Student: The target is a bacterial DUF4142 domain-containing protein, and the site is a mostly helical surface with a few loop residues.

The target sequence is: MLAGCTTAQYSAPPAPQTAQSPDDLNDLELAHVAYTADNIDIQYAHLALGISENPAVREFAQTMIRDHEAVNAQALALLDKLGAQPQDNFLSRQLTEGSVKIVDELAQLRGEAFDKRYAENELAYHKAVNGLMENSFIPNIENAEVKSLFEAGLEIFKVHEGHAEMMVSALNKGY

The starting minibinder, 69 residues long, is: QKIEELRKALLRKFAEGLRKYKKDKSLTFDEFYEKTLKKEFEKYGVSEKDQEELLELLRRIFEGVKKND

Folding the sequences together gives this model.
Amino acid sequence: MLAGCTTAQYSAPPAPQTAQSPDDLNDLELAHVAYTADNIDIQYAHLALGISENPAVREFAQTMIRDHEAVNAQALALLDKLGAQPQDNFLSRQLTEGSVKIVDELAQLRGEAFDKRYAENELAYHKAVNGLMENSFIPNIENAEVKSLFEAGLEIFKVHEGHAEMMVSALNKGY
Amino acid sequence: QKIEELRKALLRKFAEGLRKYKKDKSLTFDEFYEKTLKKEFEKYGVSEKDQEELLELLRRIFEGVKKND
């Protein structure tokens, strides 16, 4: 069970689909998960730029937008080259449902409370998705170009995870 | 795909608007929508149901933020 996605009550019975595990998703479904996950993090980052006055938090948010937009652009270009489109799935829907609640929570916070919750969410979110990418998505991807794209993305997102951990630590010290 | 792009654009404009109009305590959500979000909804061809769900979410957030200010 993933920390940022542990709310079992959000896993309402999926409408007619066969996959119930990340290991069951095909390349196009995994591409949709990544696209969705990137867009979700970009949404959190825009919210941080609208609310936070902390320069380190704002700089982190700007990096999230830049890097996740770049990865999304590469993913969409690759799928276009392959004559394919991302395919919706249970995990993409689960991530979206979770993100709606996180956005609602973050939007009601201000100052240090906002900064801490945003940073904690960024750390937990990156840990959860990076774990899925490394242990499930990448090992199961069949197309070599899609796999290479995920591998490159994971390296970037591990750097993000480290930056999020440093941000959480700094904020907990009272900054 | 169109709904995800709309959601992303809306959160950007929503957050920019919250910051821009932070001190305007009399601003209603309908006025806020007209000033910040309406053009984004017009730009994307999403279903009327999806538009209403997104607006309801943003309205709830806006009202919650205003109450805590």

Tutor: All structures and binding effects here come from computational prediction, not from laboratory measurement.

Student: True or false: R7→E, in the binder's first helix, strengthens binding to the target.

Tutor: False; predicted binding gets weaker. R7 rests against target Q43, whereas the glutamate design cannot be placed reliably on the target. Either the shorter reach or the reversed charge could be responsible. R7 stays.

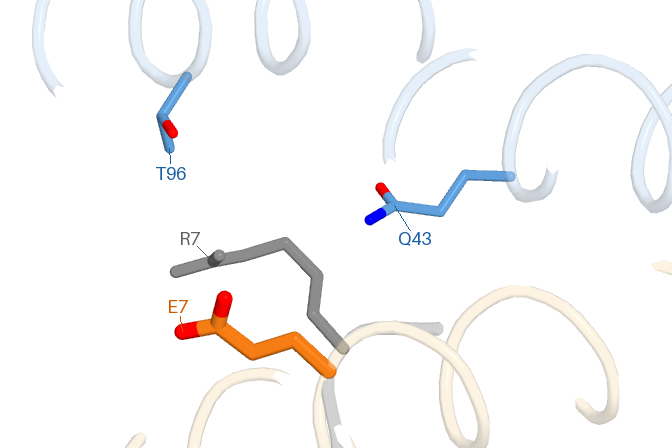
R7→E is overlaid on the earlier pose near target Q43 and T96, with the old side chain gray, the new one orange and target residues blue. Here and below, any dashes link polar atoms that lie close in one sampled model; the description keeps to bonds found in a majority of the models.

Student: If L11→H went into the same helix, would the complex be more or less stable?

Tutor: Less stable, by prediction. L11 also lies against target Q43, and with histidine no dependable binding arrangement emerges. A polar ring may be a poor replacement for leucine's nonpolar surface, so the starting design remains the running best.

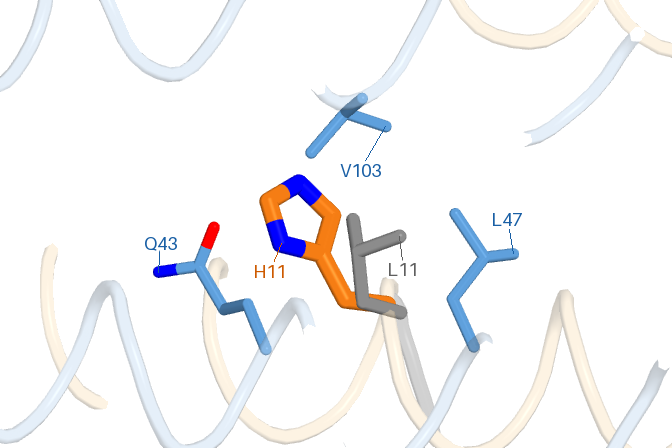
L11→H is overlaid on the earlier pose beside target Q43, L47 and V103.

Student: Predict the consequence of L11→F for target engagement.

Tutor: Probably much stronger engagement. Phenylalanine keeps the contact with target Q43 and also reaches target V103. Its larger, nonpolar ring plausibly fills space that leucine leaves open. F11 is carried forward.

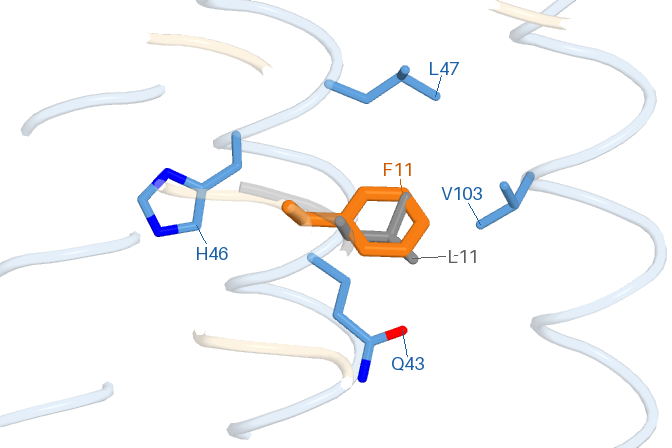
L11→F is shown with target Q43, H46, L47 and V103.

Student: Is L57→Y, in the binder's third helix, an upgrade?

Tutor: Yes, a predicted upgrade. In the running best, L57 only grazes target V103, while tyrosine packs against both V100 and V103, suggesting that its broad ring covers these valines better. Elsewhere, binder N68 gains packing and a hydrogen bond with target Q108, and binder R19 meets target L49, though binder E4 loses its hydrogen bond to target T36. Y57 is kept.

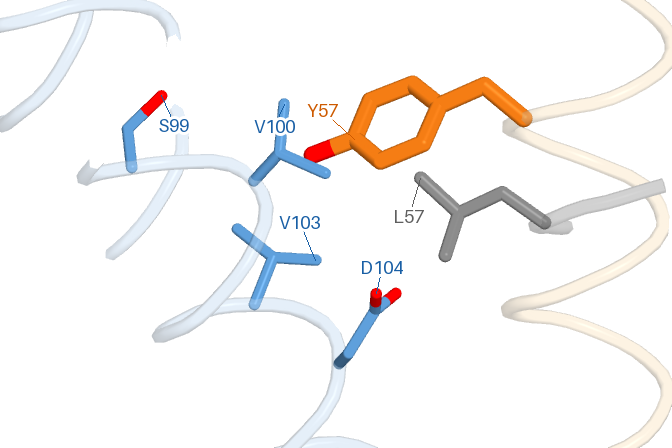
L57→Y is shown with target S99, V100, V103 and D104.

Student: Relative to the running best, is the D69→N design a tighter or a looser binder?

Tutor: Looser, as modelled. D69, the binder's last residue, forms a salt bridge with target R110. Asparagine is similar in size but neutral, and hardly contacts that arginine, so the charge seems to matter. D69 stays.

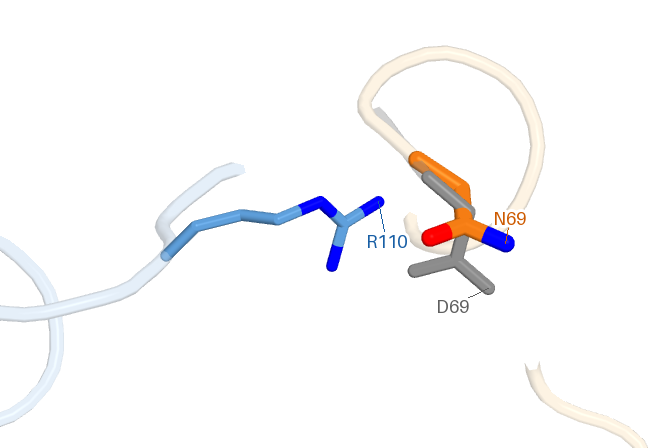
D69→N is shown beside target R110.

Student: True or false: R19→K, in the first helix, strengthens binding.

Tutor: False; binding is expected to weaken. R19 hydrogen-bonds to the target backbone at L49 and S52, packs against target L49, G50 and R58, and forms a salt bridge with target E53. Lysine retains only the G50 contact and still sits near the like charge of R58. Its single amino group apparently cannot replace arginine's branched set of hydrogen-bond donors. R19 stays.

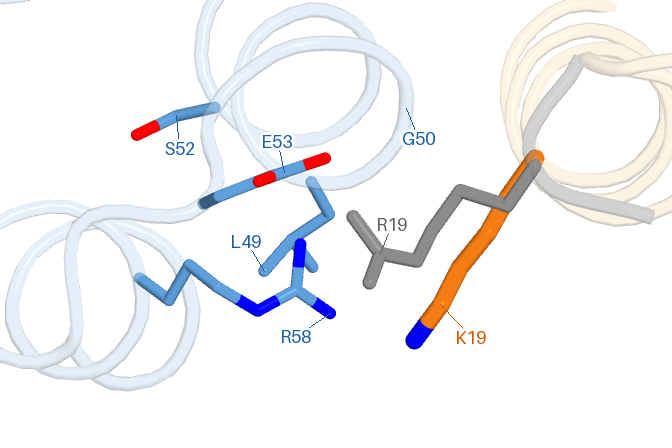
R19→K is shown with target L49, G50, S52, E53 and R58.

Student: If R7→S went into the binder, would the complex be more or less stable?

Tutor: Less stable, the prediction says. Serine scarcely reaches target Q43, where arginine packs, and binder R19 also loses its packing against target L49. Serine is probably too short for this position, so R7 remains.

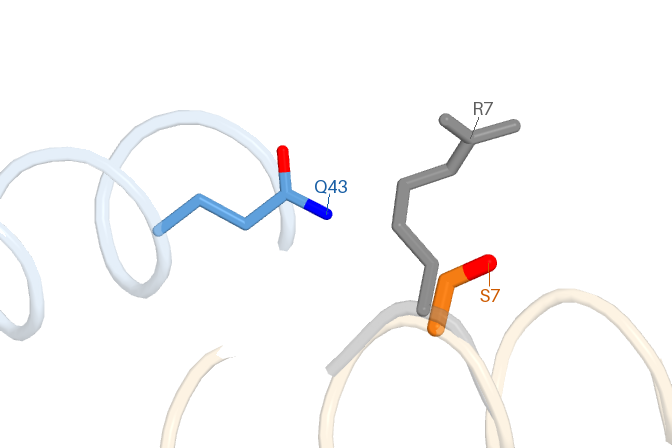
R7→S is shown beside target Q43.

Student: What does R7→Y do to target engagement?

Tutor: Probably nothing much; predicted engagement is about the same. Tyrosine packs against target Q43 and hydrogen-bonds to it. Binder Y57 also gains a hydrogen bond there, and binder F11 meets target L47. However, both lose target V103, and binder R19 loses its packing on target L49. The gains and losses may cancel, and the running best is unchanged.

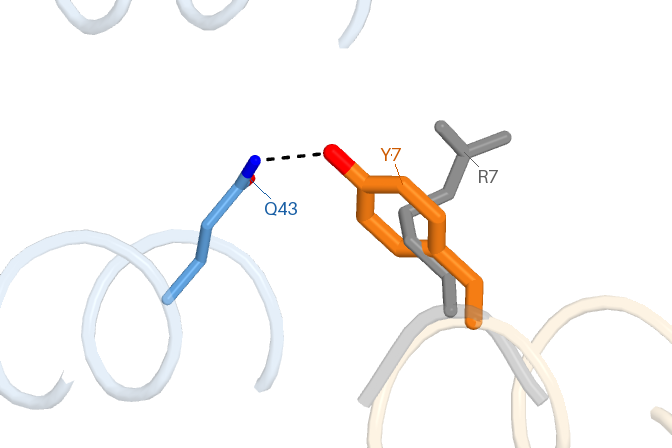
R7→Y is shown beside target Q43.

Student: Is G64→A, in the third helix, an upgrade?

Tutor: No, more of a predicted sidegrade. Glycine only brushes target A107, Q108 and R110, and alanine's methyl group settles against A107. Meanwhile, binder R7, F11 and R19 lose packing with target Q43, V103 and L49, respectively, which may offset the gain. G64 stays.

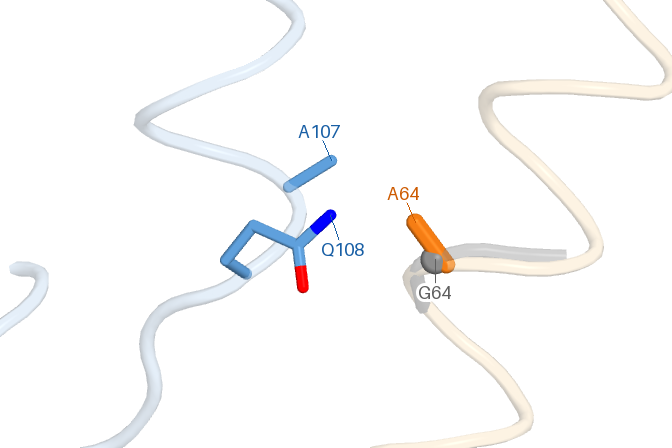
G64→A is shown with target A107 and Q108.

Student: Does A15→S, in the first helix, give a tighter or a looser binder than the running best?

Tutor: Tighter, as computed. Serine preserves alanine's packing against target H46 and adds hydrogen bonds to the target backbone at H46 and G50. A small hydroxyl seems well suited to such a close approach. Binder V65 also gains a backbone-to-backbone hydrogen bond with target A107, while binder R19 stops packing against target L49. S15 is carried forward.

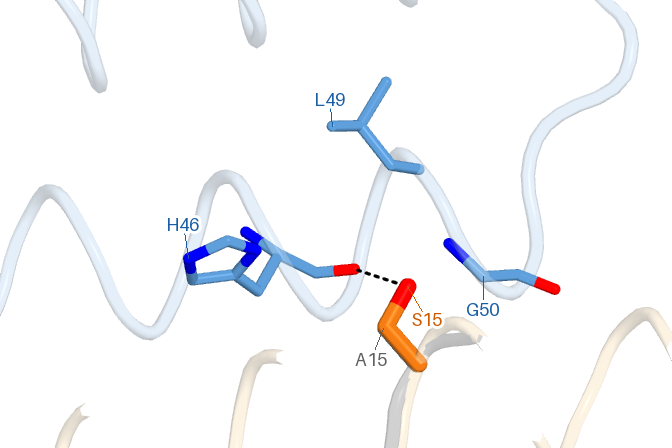
A15→S is shown with target H46, L49 and G50.

Student: True or false: with S15 in the binder, R19→K strengthens binding.

Tutor: False; predicted binding weakens again. Lysine gives up the hydrogen bonds to the target's L49 and S52 backbone, the E53 salt bridge and the packing against G50 and R58, yet remains near R58's positive charge. Arginine's contacts probably compensate for that repulsion, and R19 is retained.

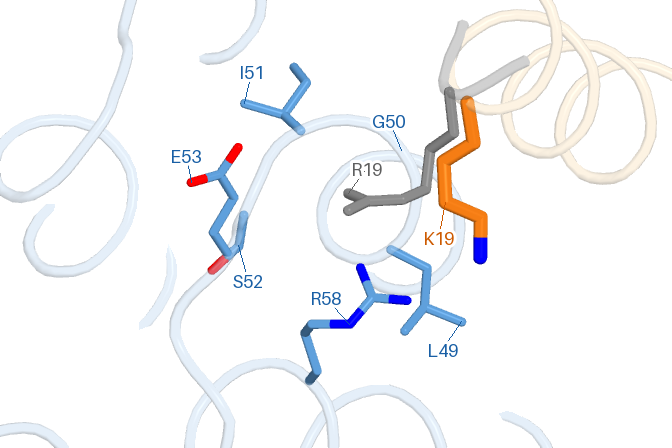
R19→K is shown with target L49, G50, I51, S52, E53 and R58.

Student: With F11→Y, would the complex be more or less stable?

Tutor: Less stable, as modelled. Tyrosine keeps target Q43 but trades V103 for H46, and the binder shifts. Binder K8, S15 and L18 pick up packing with target E69, L49 and G50, respectively, but S15 loses its hydrogen bonds to the target backbone and binder R7 leaves Q43. Together with the histidine result, this suggests that polar groups fit poorly at position 11. F11 stays.

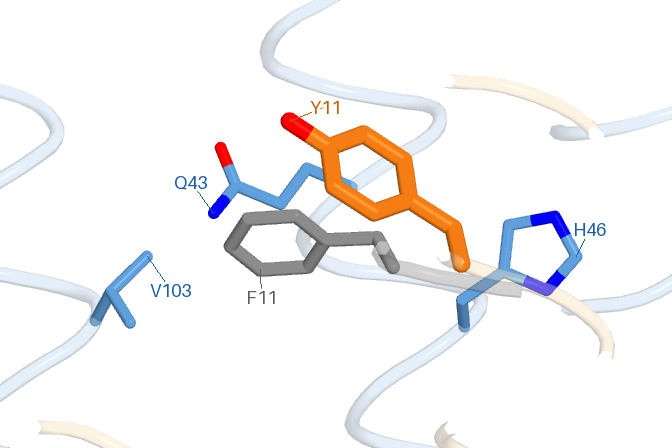
F11→Y is shown with target Q43, H46 and V103.

Student: Predict the consequence of E4→Q, early in the first helix.

Tutor: Probably stronger engagement. In the running best, E4 simply lies against target Y35. Glutamine keeps that contact, packs against target T36 and hydrogen-bonds to target T36 and N39, perhaps because an amide can donate hydrogen bonds as well as accept them. Binder K8 also gains packing with N39 and a salt bridge with target E69. Q4 is kept.

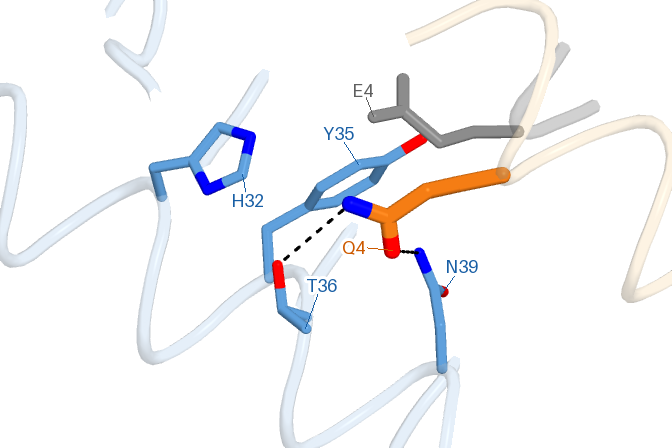
E4→Q is shown with target H32, Y35, T36 and N39.

Student: Is Q1→M, at the binder's N-terminus, an upgrade?

Tutor: No, the prediction makes it a sidegrade. Q1 hydrogen-bonds through its backbone to target Y35, whereas methionine packs against target Y35, L76 and P86. The exchange appears roughly even, and Q1 stays.

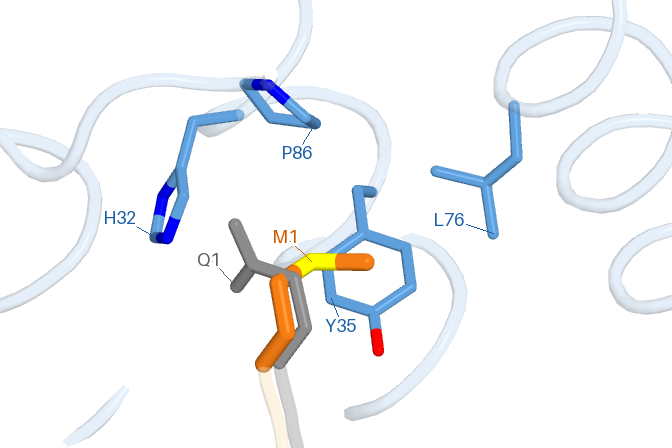
Q1→M is shown with target H32, Y35, L76 and P86.

Student: Now that the running best carries Q4 and S15, does G64→A make it tighter or looser?

Tutor: Far looser, by prediction. Glycine skims target A107, Q108 and R110, and alanine skims only A107. Farther away, binder Q4 loses its packing and hydrogen bond with target T36, and binder E5 loses its hydrogen bond to target Y35. In return, Q4 bonds to Y35, binder F11's backbone bonds to target H46, and binder S15 meets target L49. These contacts do not readily explain so large a drop, but a substitution that is neutral in one design can evidently be costly in another. G64 stays.

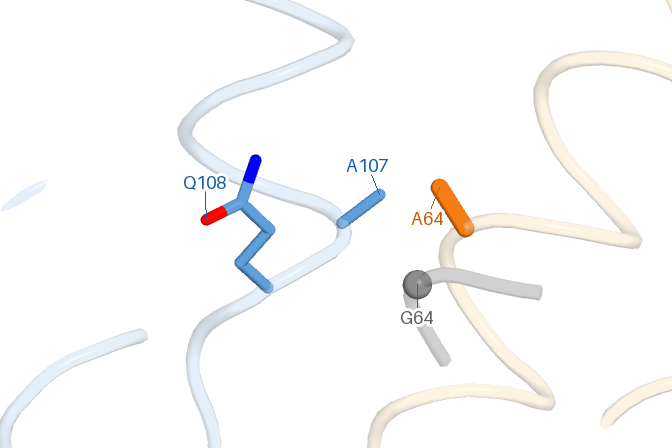
G64→A is shown beside target A107 and Q108.

Student: Which design is best overall?

Tutor: The one carrying E4→Q/L11→F/A15→S/L57→Y. It is predicted to bind far better than the start, with a confidently modelled interface.

Its sequence is: QKIQELRKALFRKFSEGLRKYKKDKSLTFDEFYEKTLKKEFEKYGVSEKDQEELLEYLRRIFEGVKKND

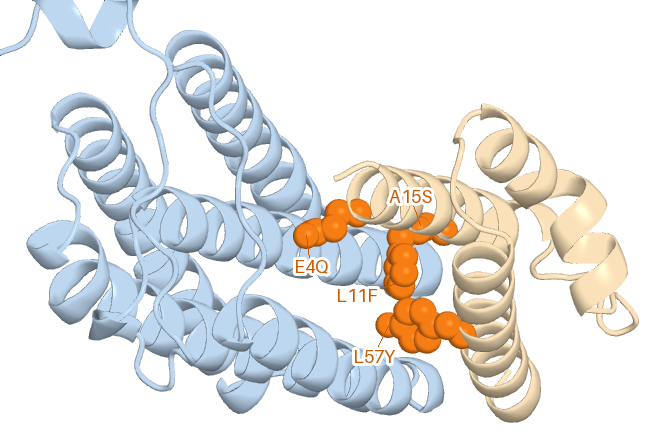
The whole final complex shows the target in pale blue and the binder in pale orange, with the side chains from E4→Q/L11→F/A15→S/L57→Y as orange spheres.

Student: So what does this target want from a binder?

Tutor: The predictions favor aromatic packing from two binder helices: phenylalanine at 11 against target Q43, H46 and V103, and tyrosine at 57 over target V100 and V103. Along the first helix, they favor an amide at 4 for target T36 and N39, a small hydroxyl at 15 for the target backbone, and arginine at 19 for the backbone and target E53. Position 7 does best with a side chain large enough to reach Q43, such as arginine or tyrosine, and position 69 with a negative charge facing target R110.

They disfavor polar rings at binder position 11, glutamate or serine at 7, lysine at 19 and asparagine at 69. Glycine is the safer choice at 64, where alanine is at best neutral.